Substitutions in a minibinder against glucose-1-phosphate thymidylyltransferase

The target is glucose-1-phosphate thymidylyltransferase from Calothrix elsteri, possibly just one domain of it, and the binder is a 70-residue miniprotein.

Target sequence: MGLSYGVPFTLDQAYPFLQDAIVALGFPDILFQPEDAFTKILARQTATDADVVLGLFPTYTPEKAGMVDFDATGKVNLILEKPQHSNLKYMWAIAVWKPTFTEFLHNHILTLKTRKDLSQLPELPIGNVMQAAIQQGMHVEAEVFADGSYLDIGTPNDLITAVHQYSNFNNSEI

Starting design: MDRIILVVFAAPAPDDGEEPRRLRRAPRPTSQADLREAARELGLDGVPVLVLPDRFSDDDLRRLRDLIFN

The two are predicted to dock like this:
Amino acid sequence: MGLSYGVPFTLDQAYPFLQDAIVALGFPDILFQPEDAFTKILARQTATDADVVLGLFPTYTPEKAGMVDFDATGKVNLILEKPQHSNLKYMWAIAVWKPTFTEFLHNHILTLKTRKDLSQLPELPIGNVMQAAIQQGMHVEAEVFADGSYLDIGTPNDLITAVHQYSNFNNSEI
Amino acid sequence: MDRIILVVFAAPAPDDGEEPRRLRRAPRPTSQADLREAARELGLDGVPVLVLPDRFSDDDLRRLRDLIFN
């Protein structure tokens, strides 16, 4: 891998579209229950004014997931991406955030781009950027779907709609 | 009410020898109507959808940037 790219760097390429919006982050290959999970985490973001709200689901395969530690009030204290072993029970599969996190992400990426060893670094998962935000004092909340489920159906990633969507989105802005 | 954007990252291409698929929701969205339907099913009716691949080359990112901002 000649370049260290991942979700955070790709998100930051869309920064001009995202900087004034609530961002809902999803993956088209993942089915989840309850189907209104995004509605619930959006409602929690509004109620708490959290910088980020995560939708949490139970998992038995922590090595494939972003594991989340949170307290009784729903405040997230730790996000641990793909640990080899973990006693944590819940992973995050969806997120919403307000512009404060988009700005944090943007600045985080700008700082990383100044590193001489950037091309030697492993890919940066978005959960590690969220963890960095927690460490900087940003408010991350959890909505726990203890009886919920998610399924990764493995639908291929594709560029085919990105160009079309960007063109339409750009044309709607003045 | 704040403006909401749904950002969706696609999973990696399926591998025939890796694991069987248990469930497919629908063919990958390829149109504005498909994207609007996907957002509605998630409870995000009327929310714009931005679909991004989980990996770009530098050339791919430059090309997308040029199409969007120029």

The binder's first strand lies along a target strand, with backbone hydrogen bonds from binder Arg3, Ile5, Val7 and Phe9 to target Ile22, Ala24 and Gly26. On one side, binder Leu42 and Leu44 cover target Phe38. On the other, the binder's second strand, the following loop and the second helix face the target helical stretch carrying Thr10, Gln13 and Phe17. All structures and all gains, losses and neutral effects here are computed estimates, not measurements.

Each trial is compared with the working design, the best so far. The first puts isoleucine in place of Val8, and predicted binding is about the same. Both branched side chains rest against target Pro28, and although the pose shifts, the extra carbon finds no new partner. Valine stays.

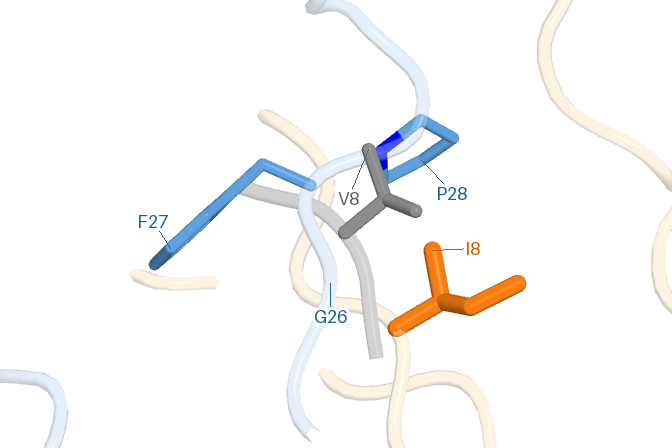
Isoleucine in place of binder Val8 near target Gly26, Phe27 and Pro28, with the old side chain gray, the new one orange and target residues blue. The close-ups each come from a single predicted structure, whose polar contacts are dashed; the text counts only contacts that most of the models share.

Arginine in place of Glu19 does not appreciably alter predicted affinity. Neither residue makes steady contact with the target from this loop, which probably explains why reversing the charge matters so little. Glu19 is kept.

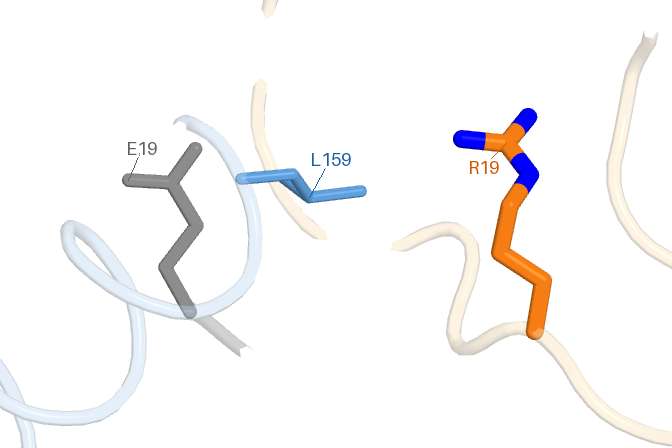
Arginine in place of binder Glu19, with target Leu159 and the old binder overlaid on the new pose.

Lysine in place of Arg65, in the second helix, makes for an essentially unchanged binder in the model. Arginine hydrogen-bonds to target Gln13, whereas lysine lies against target Phe17, and binder Phe9 slips off target Phe27. The gains and losses may cancel, and Arg65 remains.

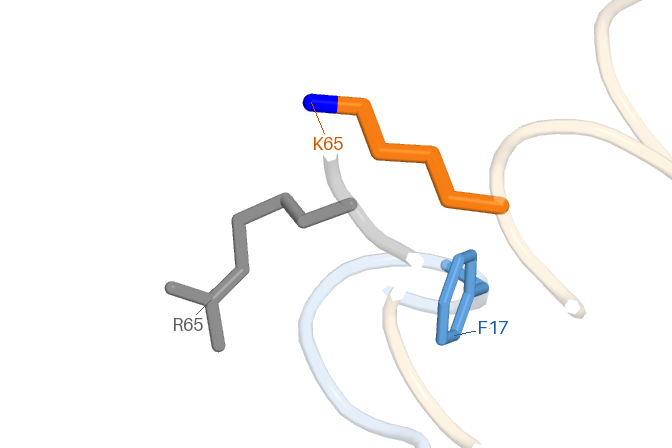
Lysine in place of binder Arg65 beside target Phe17, with the old binder overlaid on the new pose.

Proline in place of Phe9, in the first strand, is predicted to enhance affinity greatly. Phenylalanine touches target Val7, Thr10, Leu11, Leu25 and Phe27 and forms a backbone hydrogen bond with Gly26. Proline, which has no amide hydrogen, loses that bond and keeps only Val7, Leu25 and Phe27. But the pose shifts: binder Val7 reaches target Leu11, and binder Pro53 and Phe56 gain backbone hydrogen bonds to target Thr10 and Gln13. The smaller, rigid ring plausibly lets the neighbouring loop settle against the target helix. Pro9 enters the working design.

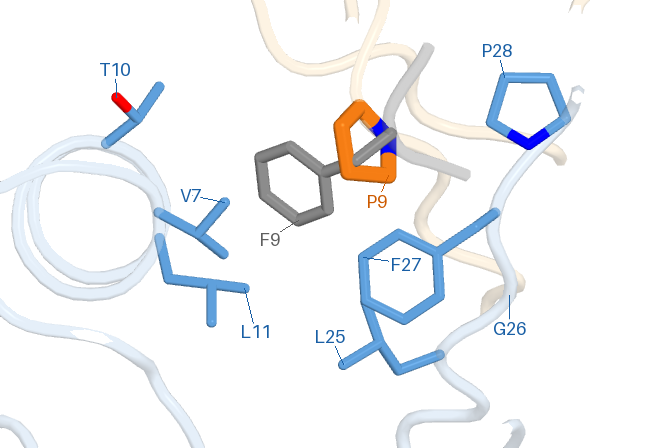
Proline in place of binder Phe9 among target Val7, Thr10, Leu11, Leu25 and Phe27.

With isoleucine in place of both Leu6 and Leu23, and tyrosine in place of Leu44, modelled binding is much weaker. Ile6 only grazes target Ala24, where leucine sat firmly. Position 23 trades target Phe27 and Ile30 for faint contact with Ile153 and Gly154. Tyr44 loses leucine's hold on target Phe38, and binder Leu42 comes away from Phe32 and Phe38 too. Uncovering this aromatic patch is a likely cost, though no single substitution can be blamed. All three are discarded.

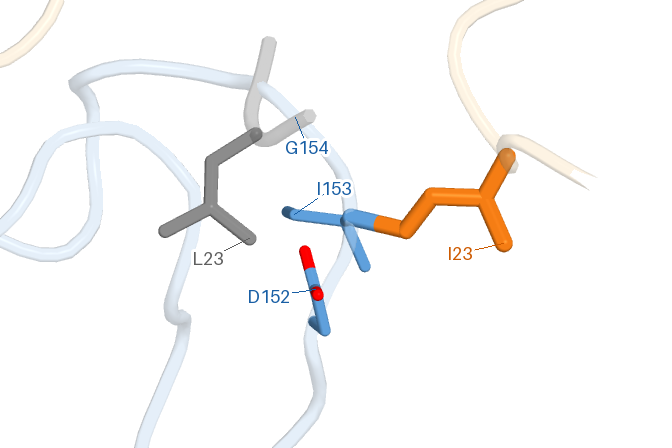
Isoleucine in place of binder Leu23 near target Asp152, Ile153 and Gly154, with the old binder overlaid on the new pose.

Threonine in place of Ile5 decreases predicted affinity. The backbone bonds to target Ile22 and Ala24 survive, as does contact with Leu18, but contact with Ala21 goes. A shorter, polar side chain seems a poorer match for this nonpolar surface, even with the strand pairing intact. Ile5 stays.

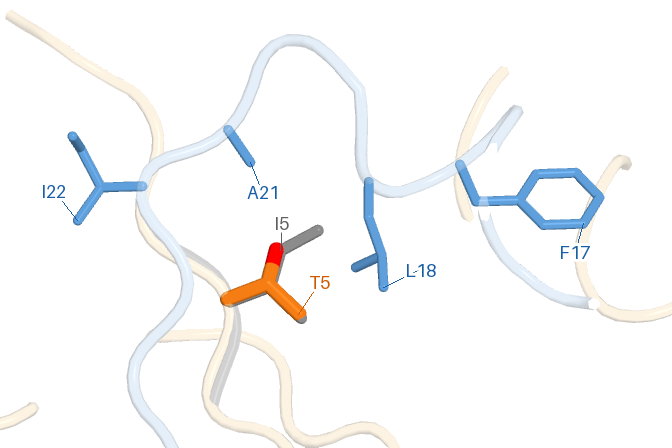
Threonine in place of binder Ile5 near target Phe17, Leu18, Ala21 and Ile22.

Histidine in place of Arg3, with alanine in place of both Val8 and Arg21, makes for a far worse binder by prediction. The variant cannot be placed reliably on the target, so its contacts are unknown. In the working design, Arg3 bonds through its backbone to target Ile22, Val8 rests on Pro28, and Arg21 has no steady partner. Two substitutions thus fall along the pairing segment, but their effects cannot be separated. None is kept.

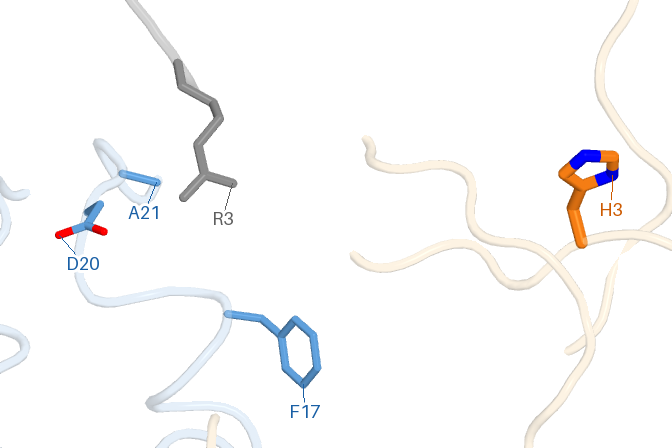
Histidine in place of binder Arg3 near target Phe17, Asp20 and Ala21, with the variant overlaid on the earlier pose.

Arginine in place of Leu61, in the second helix, is an affinity-reducing substitution in the model. Leucine sits against target Gln13, while arginine only brushes it. In this setting the long, charged side chain apparently gives up a snug contact without finding another. The working design retains leucine.

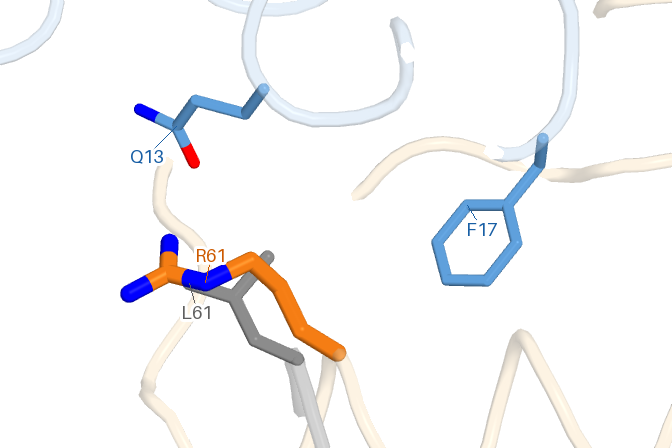
Arginine in place of binder Leu61 near target Gln13 and Phe17.

With isoleucine in place of Met1, aspartate in place of Ile4 and methionine in place of Gly43, predicted binding is far weaker. No dependable arrangement of the complex emerges. Met1 had no steady contact and Gly43 only skimmed target Thr39, but Ile4 nestled against target Ile22 and Leu42. A charge in that hydrophobic spot is a reasonable suspect, although this trial does not isolate it. The set is dropped.

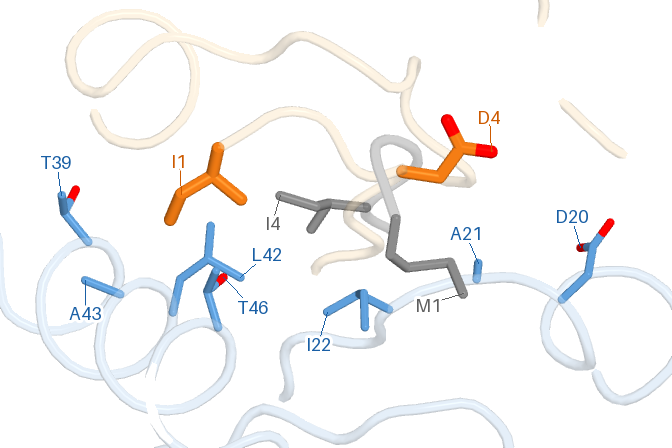
Aspartate in place of binder Ile4 and isoleucine in place of Met1, near target Asp20, Ala21, Ile22 and Leu42.

Alanine in place of Leu64, in the second helix, increases predicted affinity. Alanine still touches target Phe17, as leucine did, and in the shifted pose binder Phe69 also meets that ring while binder Phe56 reaches target Ala14. Less bulk here may let the surrounding residues close in. Ala64 joins Pro9 in the working design.

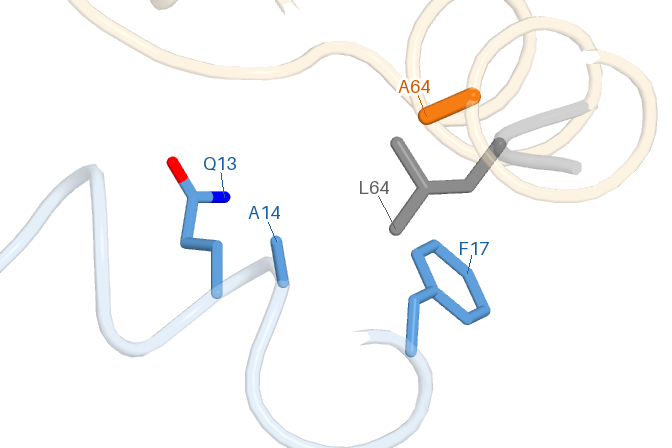
Alanine in place of binder Leu64 near target Gln13, Ala14 and Phe17.

Isoleucine in place of Val8, proline in place of Ala11 and glutamate in place of Asp54 together make for a worse binder in the calculation. Ile8 keeps target Pro28, and Pro11 meets it more fully than alanine did. Glu54 preserves the backbone bond to target Thr10 and adds contact with Ser4, while binder Leu61 loses Gln13. These contacts do not clearly explain the decline. Ile8 alone was neutral in the starting design, which casts some suspicion on the other two. None is adopted.

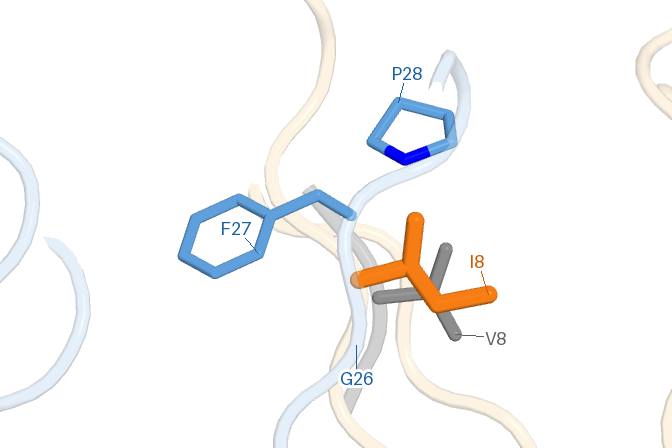
Isoleucine in place of binder Val8 near target Gly26, Phe27 and Pro28.

The combination of proline in place of Asp2, valine in place of Leu52 and arginine in place of Leu61 is predicted to enhance affinity. Position 2 moves its glancing contact from target Ile22 to Ala21, position 52 moves from Leu11 to Thr10, and position 61 from Gln13 to Phe17. Binder Val7 exchanges target Leu11 for Leu18, Pro9 picks up Leu11, and Pro53 gains a backbone bond to Gln13. Binder Asp54 and Phe56 both lose Thr10.

Arg61 was unfavourable alone, before Ala64 arrived. It now lies against an aromatic ring, a good partner for arginine, so its value may depend on its neighbours, or the other substitutions may outweigh its cost. All three are carried forward.

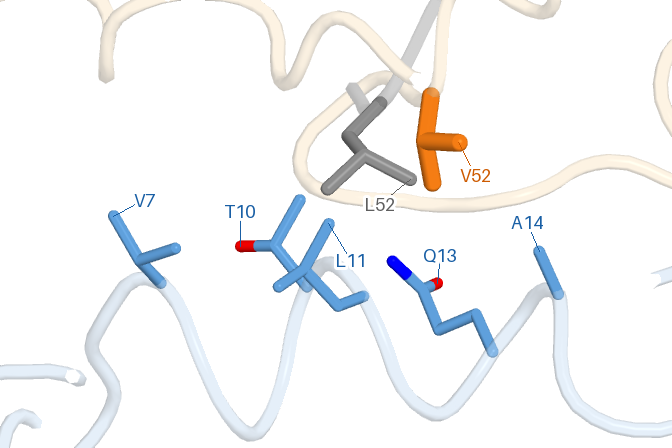
Valine in place of binder Leu52 near target Val7, Thr10, Leu11, Gln13 and Ala14.

With arginine in place of Glu19, alanine in place of Pro20 and phenylalanine in place of Leu42, computed binding is weaker. Positions 19 and 20 have no steady target contact before or after. Phe42 keeps target Phe32 and Phe38 and adds Gly26 and Leu159, while binder Pro2 gains Ile22, so lost contacts are not the explanation. Arg19 was neutral earlier. Crowding by the larger ring or loosening of the loop is possible, but neither is tested alone. The working design stands.

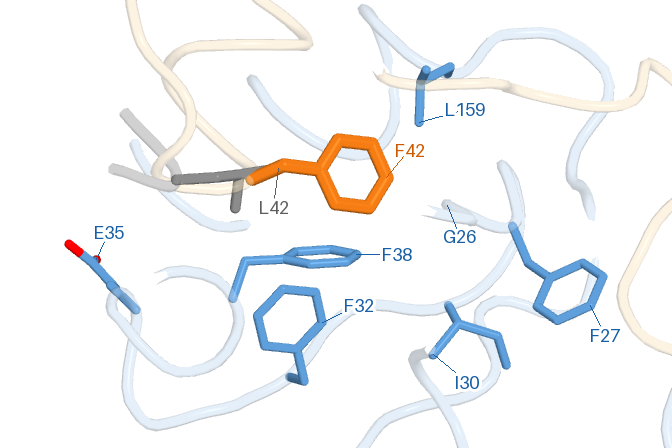
Phenylalanine in place of binder Leu42 near target Gly26, Phe32, Phe38 and Leu159.

Phenylalanine in place of Leu23 leaves predicted affinity about level. In the current pose this loop position has no steady target contact, and the larger ring does not create one. Leu23 stays.

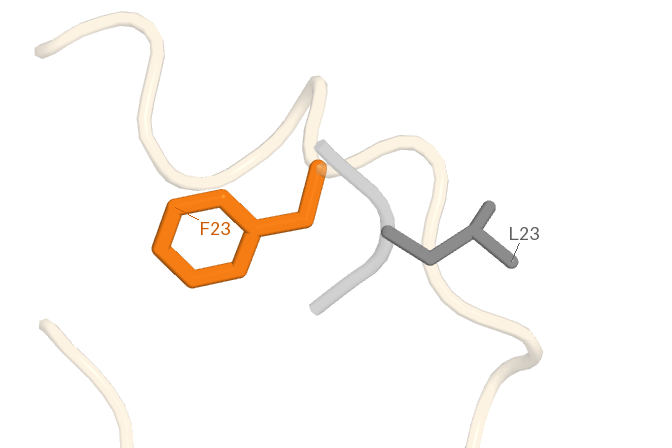
Phenylalanine in place of binder Leu23, with the old binder overlaid on the new pose and no target residue close enough to draw.

Methionine in place of Phe56 makes for a virtually unchanged binder in the model. It keeps both the backbone bond and the packing with target Gln13 but loses Phe17. That ring has other binder partners, which may make this contact dispensable. Phe56 is retained.

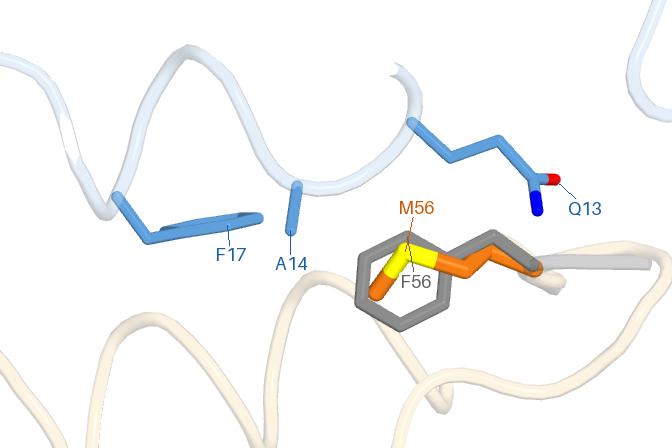
Methionine in place of binder Phe56 near target Gln13, Ala14 and Phe17.

The best design overall carries Pro2, Pro9, Val52, Arg61 and Ala64. It is predicted to bind far better than the starting design, with a confidently modelled interface.

Final design: MPRIILVVPAAPAPDDGEEPRRLRRAPRPTSQADLREAARELGLDGVPVLVVPDRFSDDDRRRARDLIFN

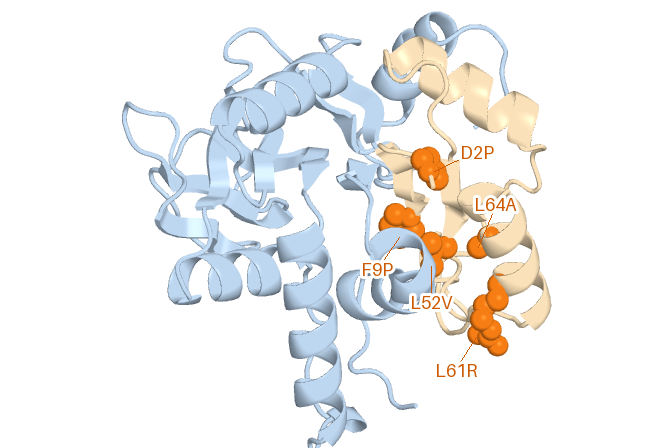
The final complex, with the target pale blue, the binder pale orange and side chains that differ from the start as orange spheres.

The predictions favor a binder strand that pairs with target Ile22, Ala24 and Gly26 and carries nonpolar side chains at positions 4 to 8, with valine or isoleucine serving equally at 8. At position 9 they favor compact proline over phenylalanine, against target Leu11, Leu25 and Phe27. The best design keeps leucines at 42 and 44 over target Phe38 and sets Val52 against Thr10. Its Pro53, Asp54 and Phe56 bond to target Gln13 through their backbones. Around target Phe17, the predictions favor a small residue at 64, accompanied by Ile68 and Phe69, with Arg61 supported only in the combination tested.

They argue against a polar residue at binder position 5 and, less conclusively, a charge at 4 or aromatic rings at 42 and 44. Single substitutions at loop positions 19 and 23 bring no predicted benefit. Extra contacts alone are a poor guide here, since both single substitutions that improve predicted binding make a side chain smaller while other parts of the binder gain contact.